# Reading a nanobody interface through its substitutions

The target is the MmcQ/YjbR family DNA-binding protein from *Shinella zoogloeoides*.

Target sequence: MISDDLVTMALGMPGAQENAHFGKRDFRVGEKIFMSLPDPGRAVLKFTPDQQSMVMETDPGLCAPVPGGWGRKGWTSVYFDGADGERVRELIAAAWRNVAPKRLVTPSLH

Starting nanobody, numbered sequentially along the chain: QVQLQESGGGLVQPGGSLRLSCAASGTDFDFFSAGWYRQAPGKERELVASIMDLGRTGYAESVEGRFTISRDNVKNTLYLQMNSLKPEDTAMYYCRDEVTASWGQGTQVTVSS

Predicted complex (target, then binder):
């Protein structure tokens, strides 16, 4: 996978917008960040602590907590080079869901 | 909720320096992705400096080499060191925590001879 694949996945989320200041890219819904692309091959996703622990267990080597207090709160580096695309998409959707306004999370019955 | 309070603004001569501080209140708060913005009268608010995870920084071209953003998560404080100040740096300066989309109230910087 390459960074452009993740960009496509993130912008496919309802209400998602890209913010690209000084060549640094982050992705937001309701102005809250759910994903950033700080380095080639590394994304940072907003997981809950339980989600972070589960992904580390089920997908060894795919992710690691970011340093410090934000890592303890669930913010997680995901190393997407060579990762399965559908799996990464699921992780992006989970991060989006964690910060999205509730009205966007509930599927429309229409 | 995070509350942000800027300080350190004031009147300074061209070529002078100021250090802005942005103190965050809240027991769980660390600055992770944050920035300093400024707004001159009649202009749109612009991002002048940012700091991201692992300490990566970025600067607007107009301030690069003169301004330095930093953070101290022991003190829950974001800093902007402003050197070689110019009259065009005159603006209200705001800190923003990008994770929570929270703004400070602003601190005025005036560069005048």
């Amino acid at each position: 996978m390459i960074s452009d694949d993740l960009v496509t996945m993130a912008l496919g989320m309802p209400g998602a917008q890209e913010n690209a200041h000084f060549g640094k890219r982050d992705f937001r819904v309701g102005e809250k960040i759910f994903m950033s692309l700080p380095d080639p091959g590394r994304a940072v996703l907003k997981f809950t602590p339980d989600q972070q622990s589960m992904v580390m267990e089920t997908d060894p080597g795919l992710c690691a907590p970011v340093p410090g207090g934000w890592g303890r709160k669930g913010w997680t580096s995901v190393y997407f080079d060579g990762a399965d695309g559908e799996r990464v998409r699921e992780l992006i959707a989970a991060a989006w869901r964690n910060v999205a306004p509730k009205r966007l999370v509930t599927p429309s019955l229409h | 909720q995070v509350q942000l309070q800027e300080s350190g603004g004031g009147l300074v001569q061209p070529g002078g320096s100021l250090r802005l501080s942005c103190a965050a209140s809240g027991t769980d708060f660390d600055f992770f992705s944050a920035g300093w913005y400024r707004q001159a009268p009649g202009k749109e608010r612009e991002l002048v400096a940012s700091i991201m995870d692992l300490g990566r920084t970025g600067y607007a071209e107009s301030v690069e080499g003169r301004f330095t953003i930093s953070r101290d998560n022991v003190k829950n404080t974001l800093y902007l060191q402003m050197n070689s100040l110019k009259p065009e740096d005159t603006a209200m300066y705001y800190c923003r925590d990008e994770v929570t989309a929270s703004w400070g109230q602003g601190t005025q910087v005036t560069v005048s001879s």

However plausible they look, all structures and binding effects here are computed predictions, not measurements.

## CDR2 beside the target's P67 and F22

The first mutant is L54V, and its predicted affinity is higher than that of the starting design. Both leucine and the shorter, β-branched valine rest against P67 in a target loop, and the binder's T57 loses a backbone hydrogen bond to the target's K24. These contacts do not explain the gain. L54V becomes the parent, the best design so far, on which the next mutant is built and against which it is judged.

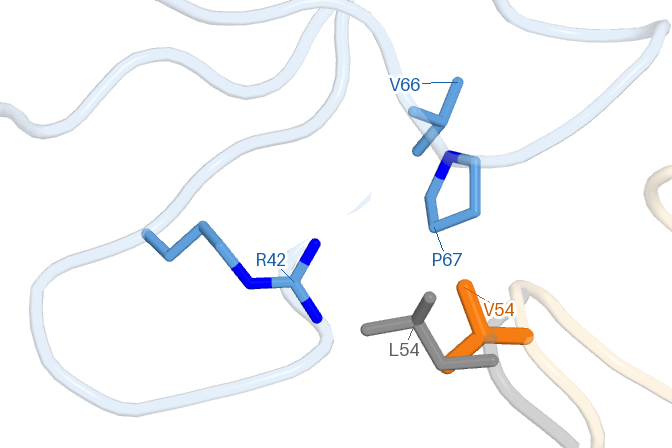
L54V near the target's R42, V66 and P67, with the old side chain in gray, the new one in orange and target residues in blue. In every panel, a dashed line is a polar contact in that particular model; the text follows the consensus of the predictions, so the two can differ.

Y59L is expected to hurt. Tyrosine and leucine alike only graze the target's F22, so the contacts give no clear reason to prefer the aromatic ring. The parent keeps Y59.

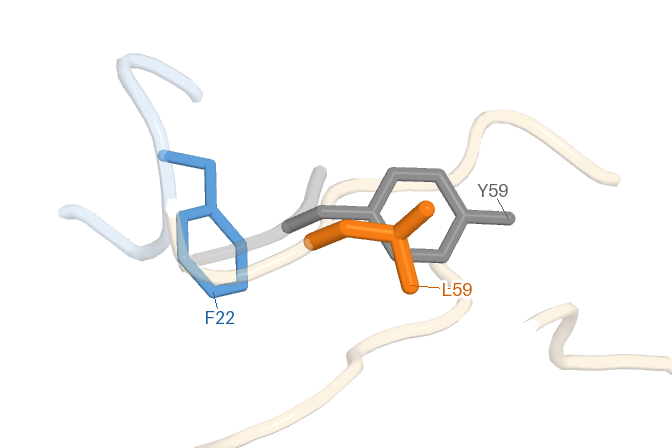
Y59L beside the target's F22.

## The CDRs around the target's W70, W75 and nearby strands

With F29S+F32M+V99W, predicted binding is much stronger. In CDR3, valine touches only the target's W75, whereas tryptophan spreads across the strand residues I33, F34, V44, L45, K46 and W75 and forms a backbone-to-backbone hydrogen bond with I33. In CDR1, S29 gives up a marginal contact with the target's K73, and M32 keeps V66, W70 and W75 but loses V44. The binder's D30 gains a salt bridge to K73, while its D53 comes near the like-charged target residue D39.

A broad indole ring suits this largely nonpolar surface, making W99 the likeliest contributor, although this mutant cannot separate the three substitutions. All are carried forward.

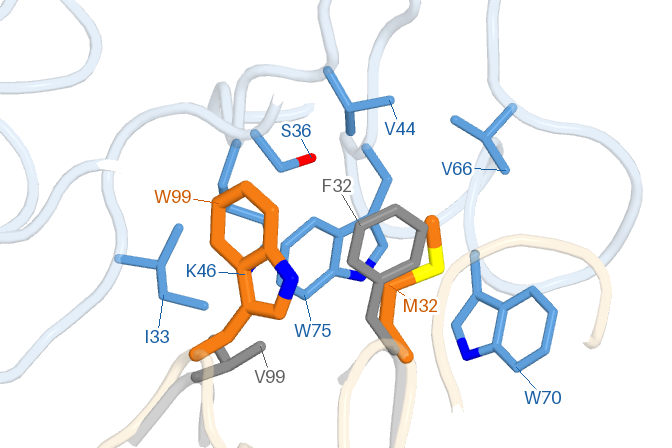
V99W and F32M with the target's I33, V44, K46, V66, W70 and W75.

T100Y is predicted to be very harmful. The parent's threonine, in CDR3, only brushes the target's K32, and the mutant cannot be placed reliably on the target. A bulky ring next to the binder's W99 might disturb the loop, but the contacts do not show this. T100 stays.

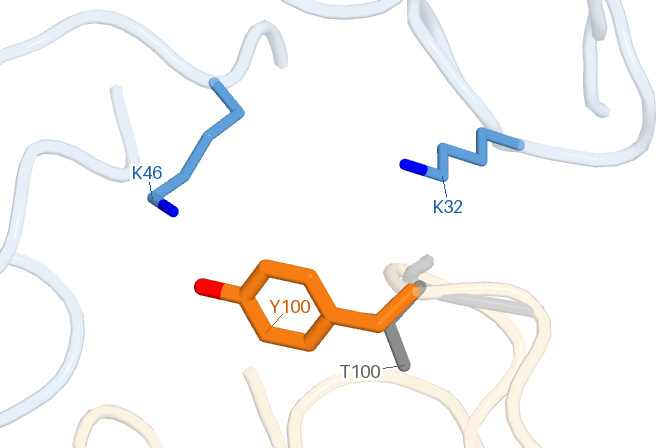
T100Y laid onto the parent's pose, with the target's K32 and K46.

Predicted affinity is much higher for M32F+V54L+Y59L. The restored F32 regains the target's V44 alongside V66, W70 and W75. V54 has no steady contact in this parent, but the longer leucine reaches the target's P67 and W70. Position 59 still just skims the target's F22, and the binder's A60 loses its contact there.

Fuller hydrophobic packing is a reasonable explanation, though no single substitution can take the credit. Notice that L54 and L59 were each the less favored option earlier: their effects may depend on context, or F32 may outweigh them. This mutant becomes the parent.

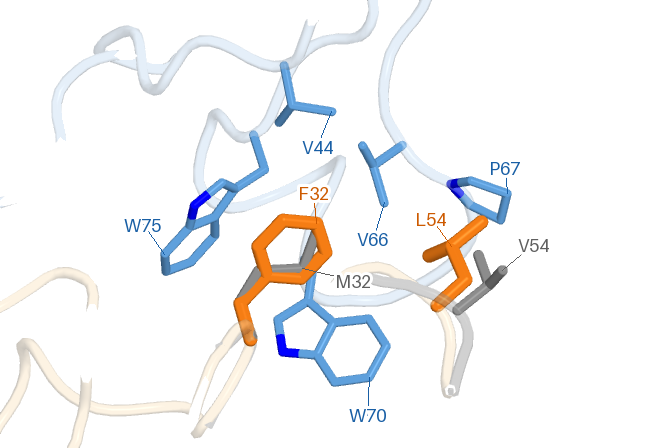
M32F and V54L with the target's V44, V66, P67, W70 and W75.

## CDR2 at the target's K24, P38 and D39

M52E+G55D+R56N makes predicted binding much weaker. In the parent, M52 lies against the target's K24 and G55 has no steady partner. R56 lies along the target's K24 and P38, hydrogen-bonds to the P38 backbone and forms a salt bridge with D39. The mutant has no dependable pose. It removes that arginine and adds acidic groups to a loop facing D39, and either could be costly. It is set aside.

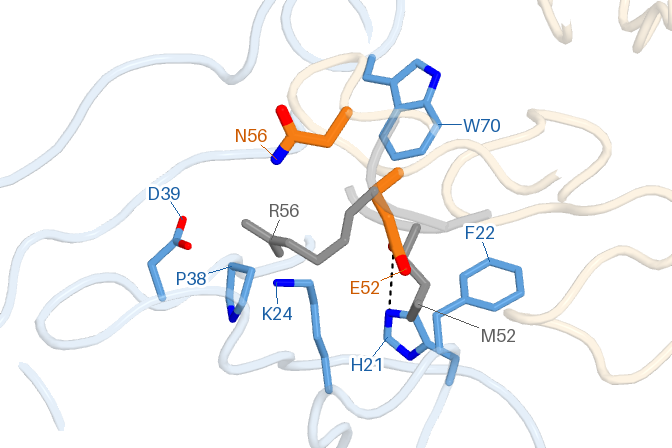
R56N and M52E with the target's F22, K24, P38 and D39.

R56N alone is also expected to hurt badly, and it too leaves the binding geometry uncertain. Asparagine is neutral and probably too short to reproduce arginine's contacts. The binder's R56 appears worth keeping even though it sits near the target's positive K24 and R42.

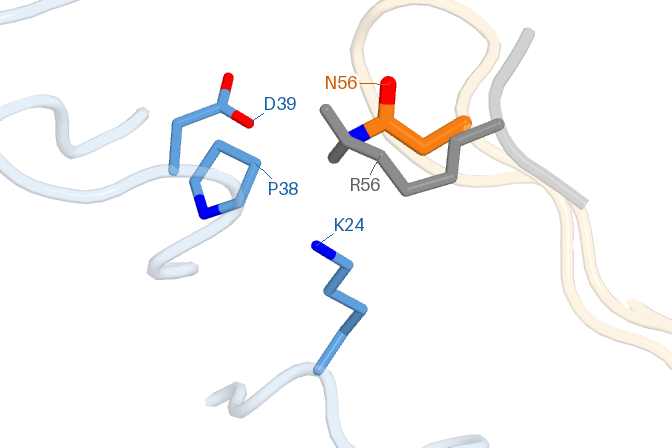
R56N with the target's K24, P38 and D39.

## CDR1 and CDR2 along the target's V66 to W75

For F32Q+D53T+L54I, predicted affinity is far lower. No trustworthy pose emerges, so we can reason only from the parent. Glutamine puts a polar amide where F32 meets a hydrophobic patch, threonine cannot keep D53's salt bridge to the target's R42, and isoleucine changes the shape presented to the target's P67 and W70. Any of these could matter, and none is kept.

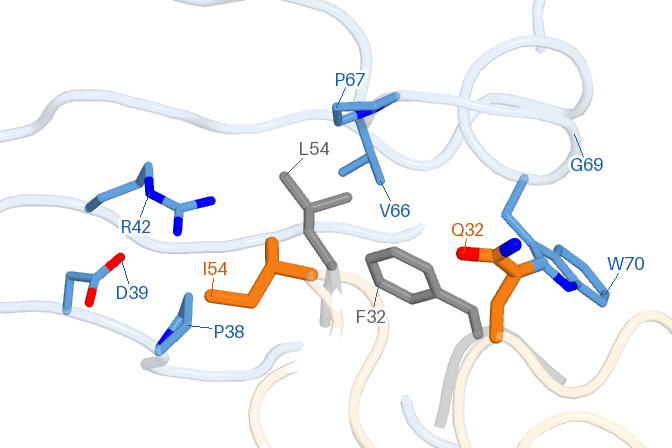
F32Q and L54I with the target's R42, V66, P67 and W70.

D30F is predicted to be strongly harmful. The parent's aspartate nestles against the target's W70, K73 and W75, with a backbone hydrogen bond to W70 and a salt bridge to K73. Those tryptophans might seem to invite another ring, yet the mutant finds no convincing placement. The site probably prefers a small acidic residue, and D30 remains.

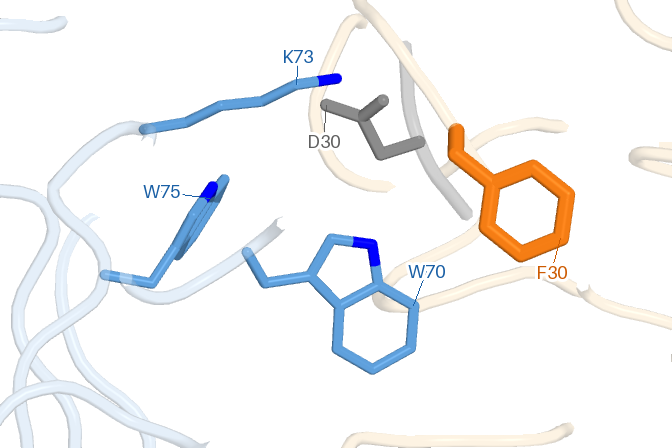
D30F with the target's W70, K73 and W75.

Predicted binding is much weaker with F32L+L54W+T100S, whose contacts cannot be assigned with confidence. Leucine offers the target's hydrophobic patch less surface than F32, and tryptophan may crowd the space beside the target's P67 and W70. Serine trims a residue that hardly meets the target. Their shares of the loss are unknown, and the parent stands.

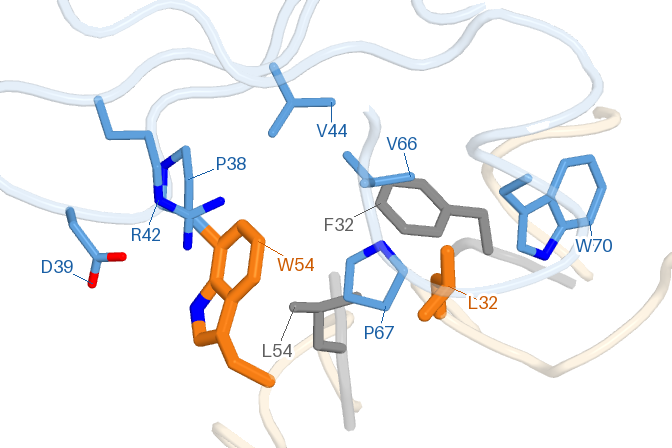
L54W and F32L with the target's R42, V44, V66, P67 and W70.

## CDR3 and the target's R28 to M35

E98D is expected to hurt a great deal. The parent's glutamate leans on the target's H21 and forms a salt bridge with R28. Aspartate keeps the charge but is one methylene shorter, and the mutant has no reliable pose. This suggests that charge alone is insufficient without the right reach, and E98 stays.

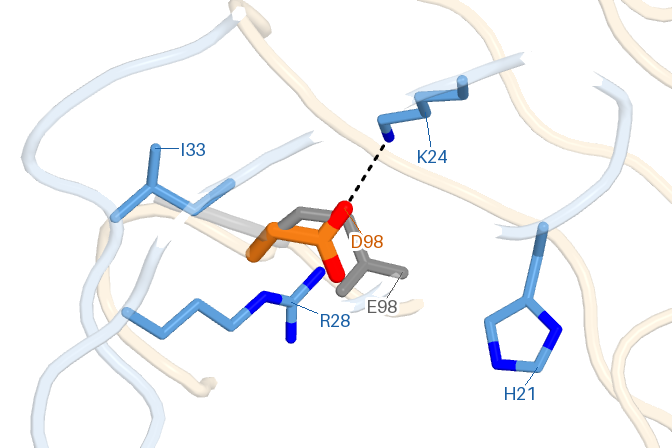
E98D with the target's H21, K24, R28 and I33.

The reversion W99V gives much lower predicted affinity. Valine retains the backbone hydrogen bond to the target's I33 and the contact with W75, but no longer packs against I33, F34, M35, V44, L45 or K46. The binder also loses D30's salt bridge to K73 and A101's contact with K32. This mutant isolates position 99, and since the hydrogen bond survives, tryptophan's advantage most likely lies in the surface it covers. W99 is retained.

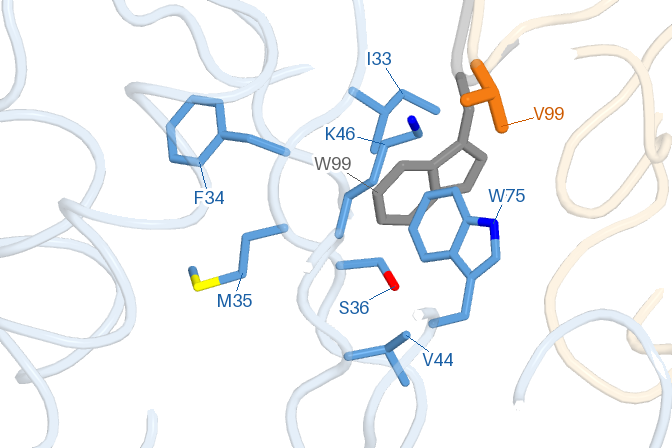
W99V with the target's I33, F34, M35, V44, K46 and W75.

With R96K, predicted binding is far weaker. The parent's arginine pairs with the target's E31 while lying near the positive R28. Lysine has the same charge, but the complex is no longer modelled with confidence. Arginine's greater length and flat, hydrogen-bonding guanidinium group may be needed here, and the parent keeps it.

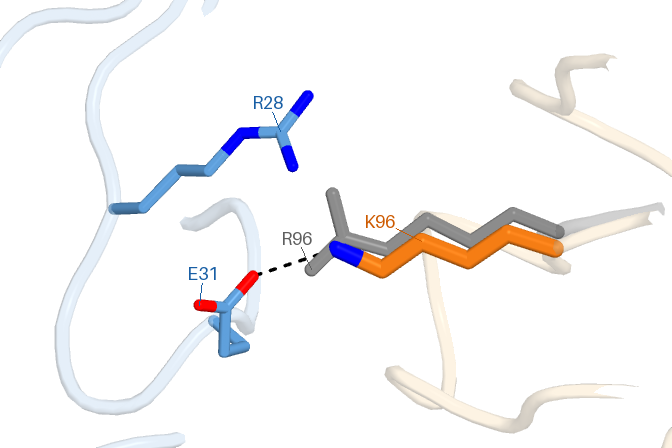
R96K with the target's R28 and E31.

L54F+L59Y+W99T lowers predicted affinity. Like valine, T99 keeps only the backbone bond to the target's I33 and the packing against W75. F54 gives up the target's W70 but covers P38, R42, V44, V66 and P67, while Y59 remains at the fringe of F22. The binder's D30 and R56 lose their salt bridges, although D30 and T57 gain hydrogen bonds to the target's W75 and K24, respectively.

The loss is smaller than with W99V alone, so the wider packing of F54 may partly compensate. No mutant tests it separately, and these substitutions are not carried forward.

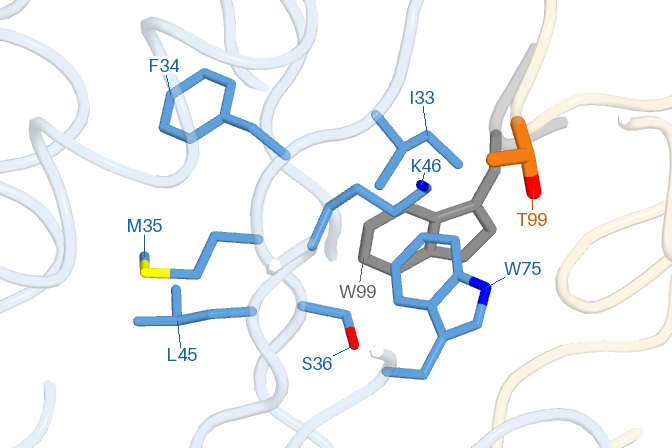
W99T with the target's I33, F34, M35, L45, K46 and W75.

L59I+W99H+A101L is predicted to be very harmful, and its position on the target is unresolved. Histidine is smaller and more polar than tryptophan and probably covers the strand surface poorly. Leucine adds nonpolar bulk where A101 meets the target's charged E31 and K32, and position 59 has little contact to lose. The substitution at 99 is a natural suspect but is not isolated here. The parent is unchanged.

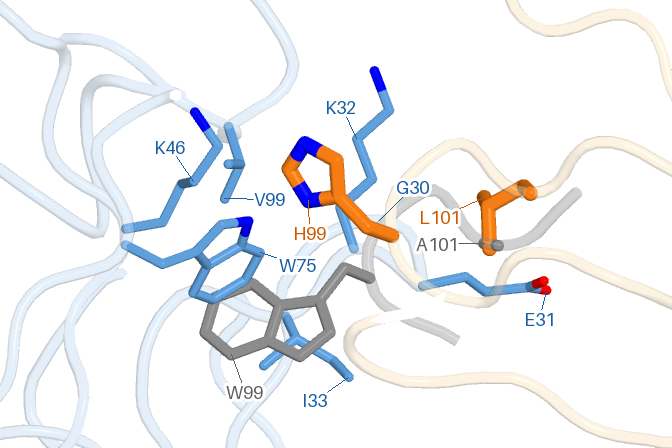
W99H and A101L with the target's E31, K32, I33, K46 and W75.

Predicted affinity is much lower for E98N. Asparagine still touches the target's R28 but cannot form the salt bridge, and it leaves H21. It instead packs against the target's I33 and bonds to its backbone, while the binder's W99 loses that same bond. D30's salt bridge to the target's K73 also disappears, and new hydrogen bonds from the binder's D30 and R96 apparently do not compensate. Together with E98D, this suggests that the position needs both negative charge and length, so glutamate stays.

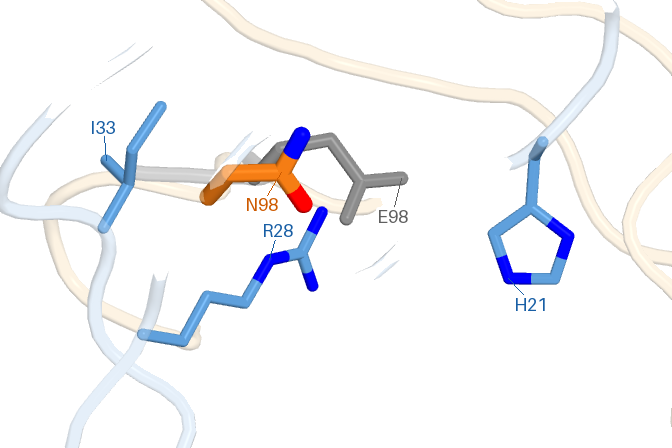
E98N with the target's H21, R28 and I33.

## CDR1 and CDR2 against the target's aromatic residues

D30Y+F32W+S50N is expected to hurt severely. Tyrosine removes the charge that pairs with the target's K73, tryptophan enlarges a ring already seated against V44, V66, W70 and W75, and asparagine enlarges a residue resting on the target's F22. Crowding and a lost salt bridge are plausible causes, but there is no credible pose to confirm them. The mutant is dropped.

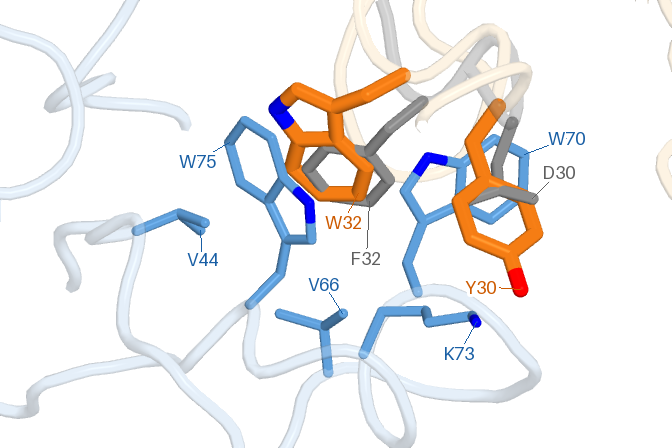
F32W and D30Y with the target's V44, V66, W70, K73 and W75.

G58P leads to much weaker predicted binding. The parent's glycine scarcely reaches the target's F22, and the mutant has no well-defined placement, so direct contacts explain little. Proline restricts the backbone and removes its amide hydrogen, which may distort this part of CDR2. G58 stays.

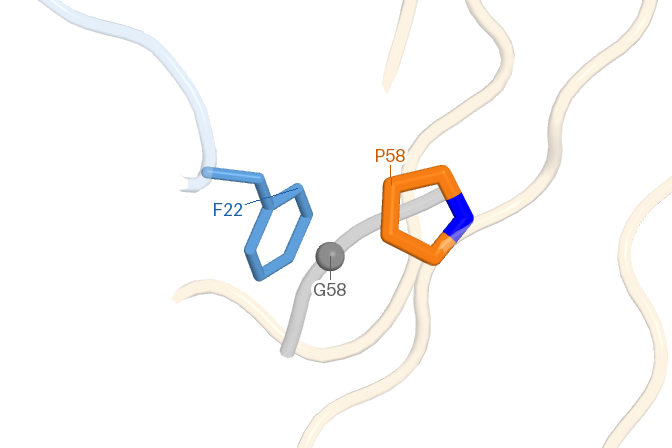
G58P beside the target's F22.

## The interface as a whole

The best design overall is the parent produced by M32F+V54L+Y59L. It differs from the start by F29S+Y59L+V99W, and its predicted affinity is much higher, with a confidently modelled interface.

Final sequence: QVQLQESGGGLVQPGGSLRLSCAASGTDSDFFSAGWYRQAPGKERELVASIMDLGRTGLAESVEGRFTISRDNVKNTLYLQMNSLKPEDTAMYYCRDEWTASWGQGTQVTVSS

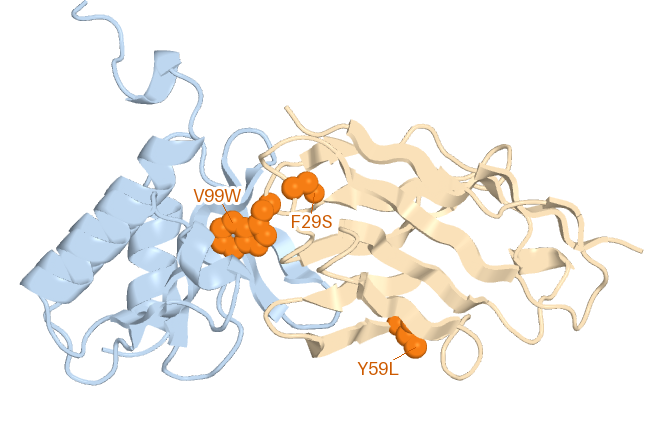
The whole final complex, with the target in pale blue, the binder in pale orange and the side chains that differ from the start as orange spheres.

The predictions favor a binder that covers the target's hydrophobic surface with well-fitted side chains. The clearest case is tryptophan at 99, spanning the target's I33 to M35, V44 to K46, and W75. Phenylalanine at 32 and a nonpolar residue such as leucine at 54 cover the adjoining patch around the target's V66, P67 and W70. The evidence at 32 comes only from combined substitutions, however, and the best size at 54 may depend on context.

Around this core, the predictions favor specific charge pairs: the binder's D30, R56, R96 and E98 with the target's K73, D39, E31 and R28, respectively. The binder's D53 also pairs with the target's R42 but is never tested alone. The changes to avoid in the binder are shrinking W99, removing those charges, altering their reach even as mildly as E98D or R96K, and placing a ring at 30, tyrosine at 100 or proline at 58.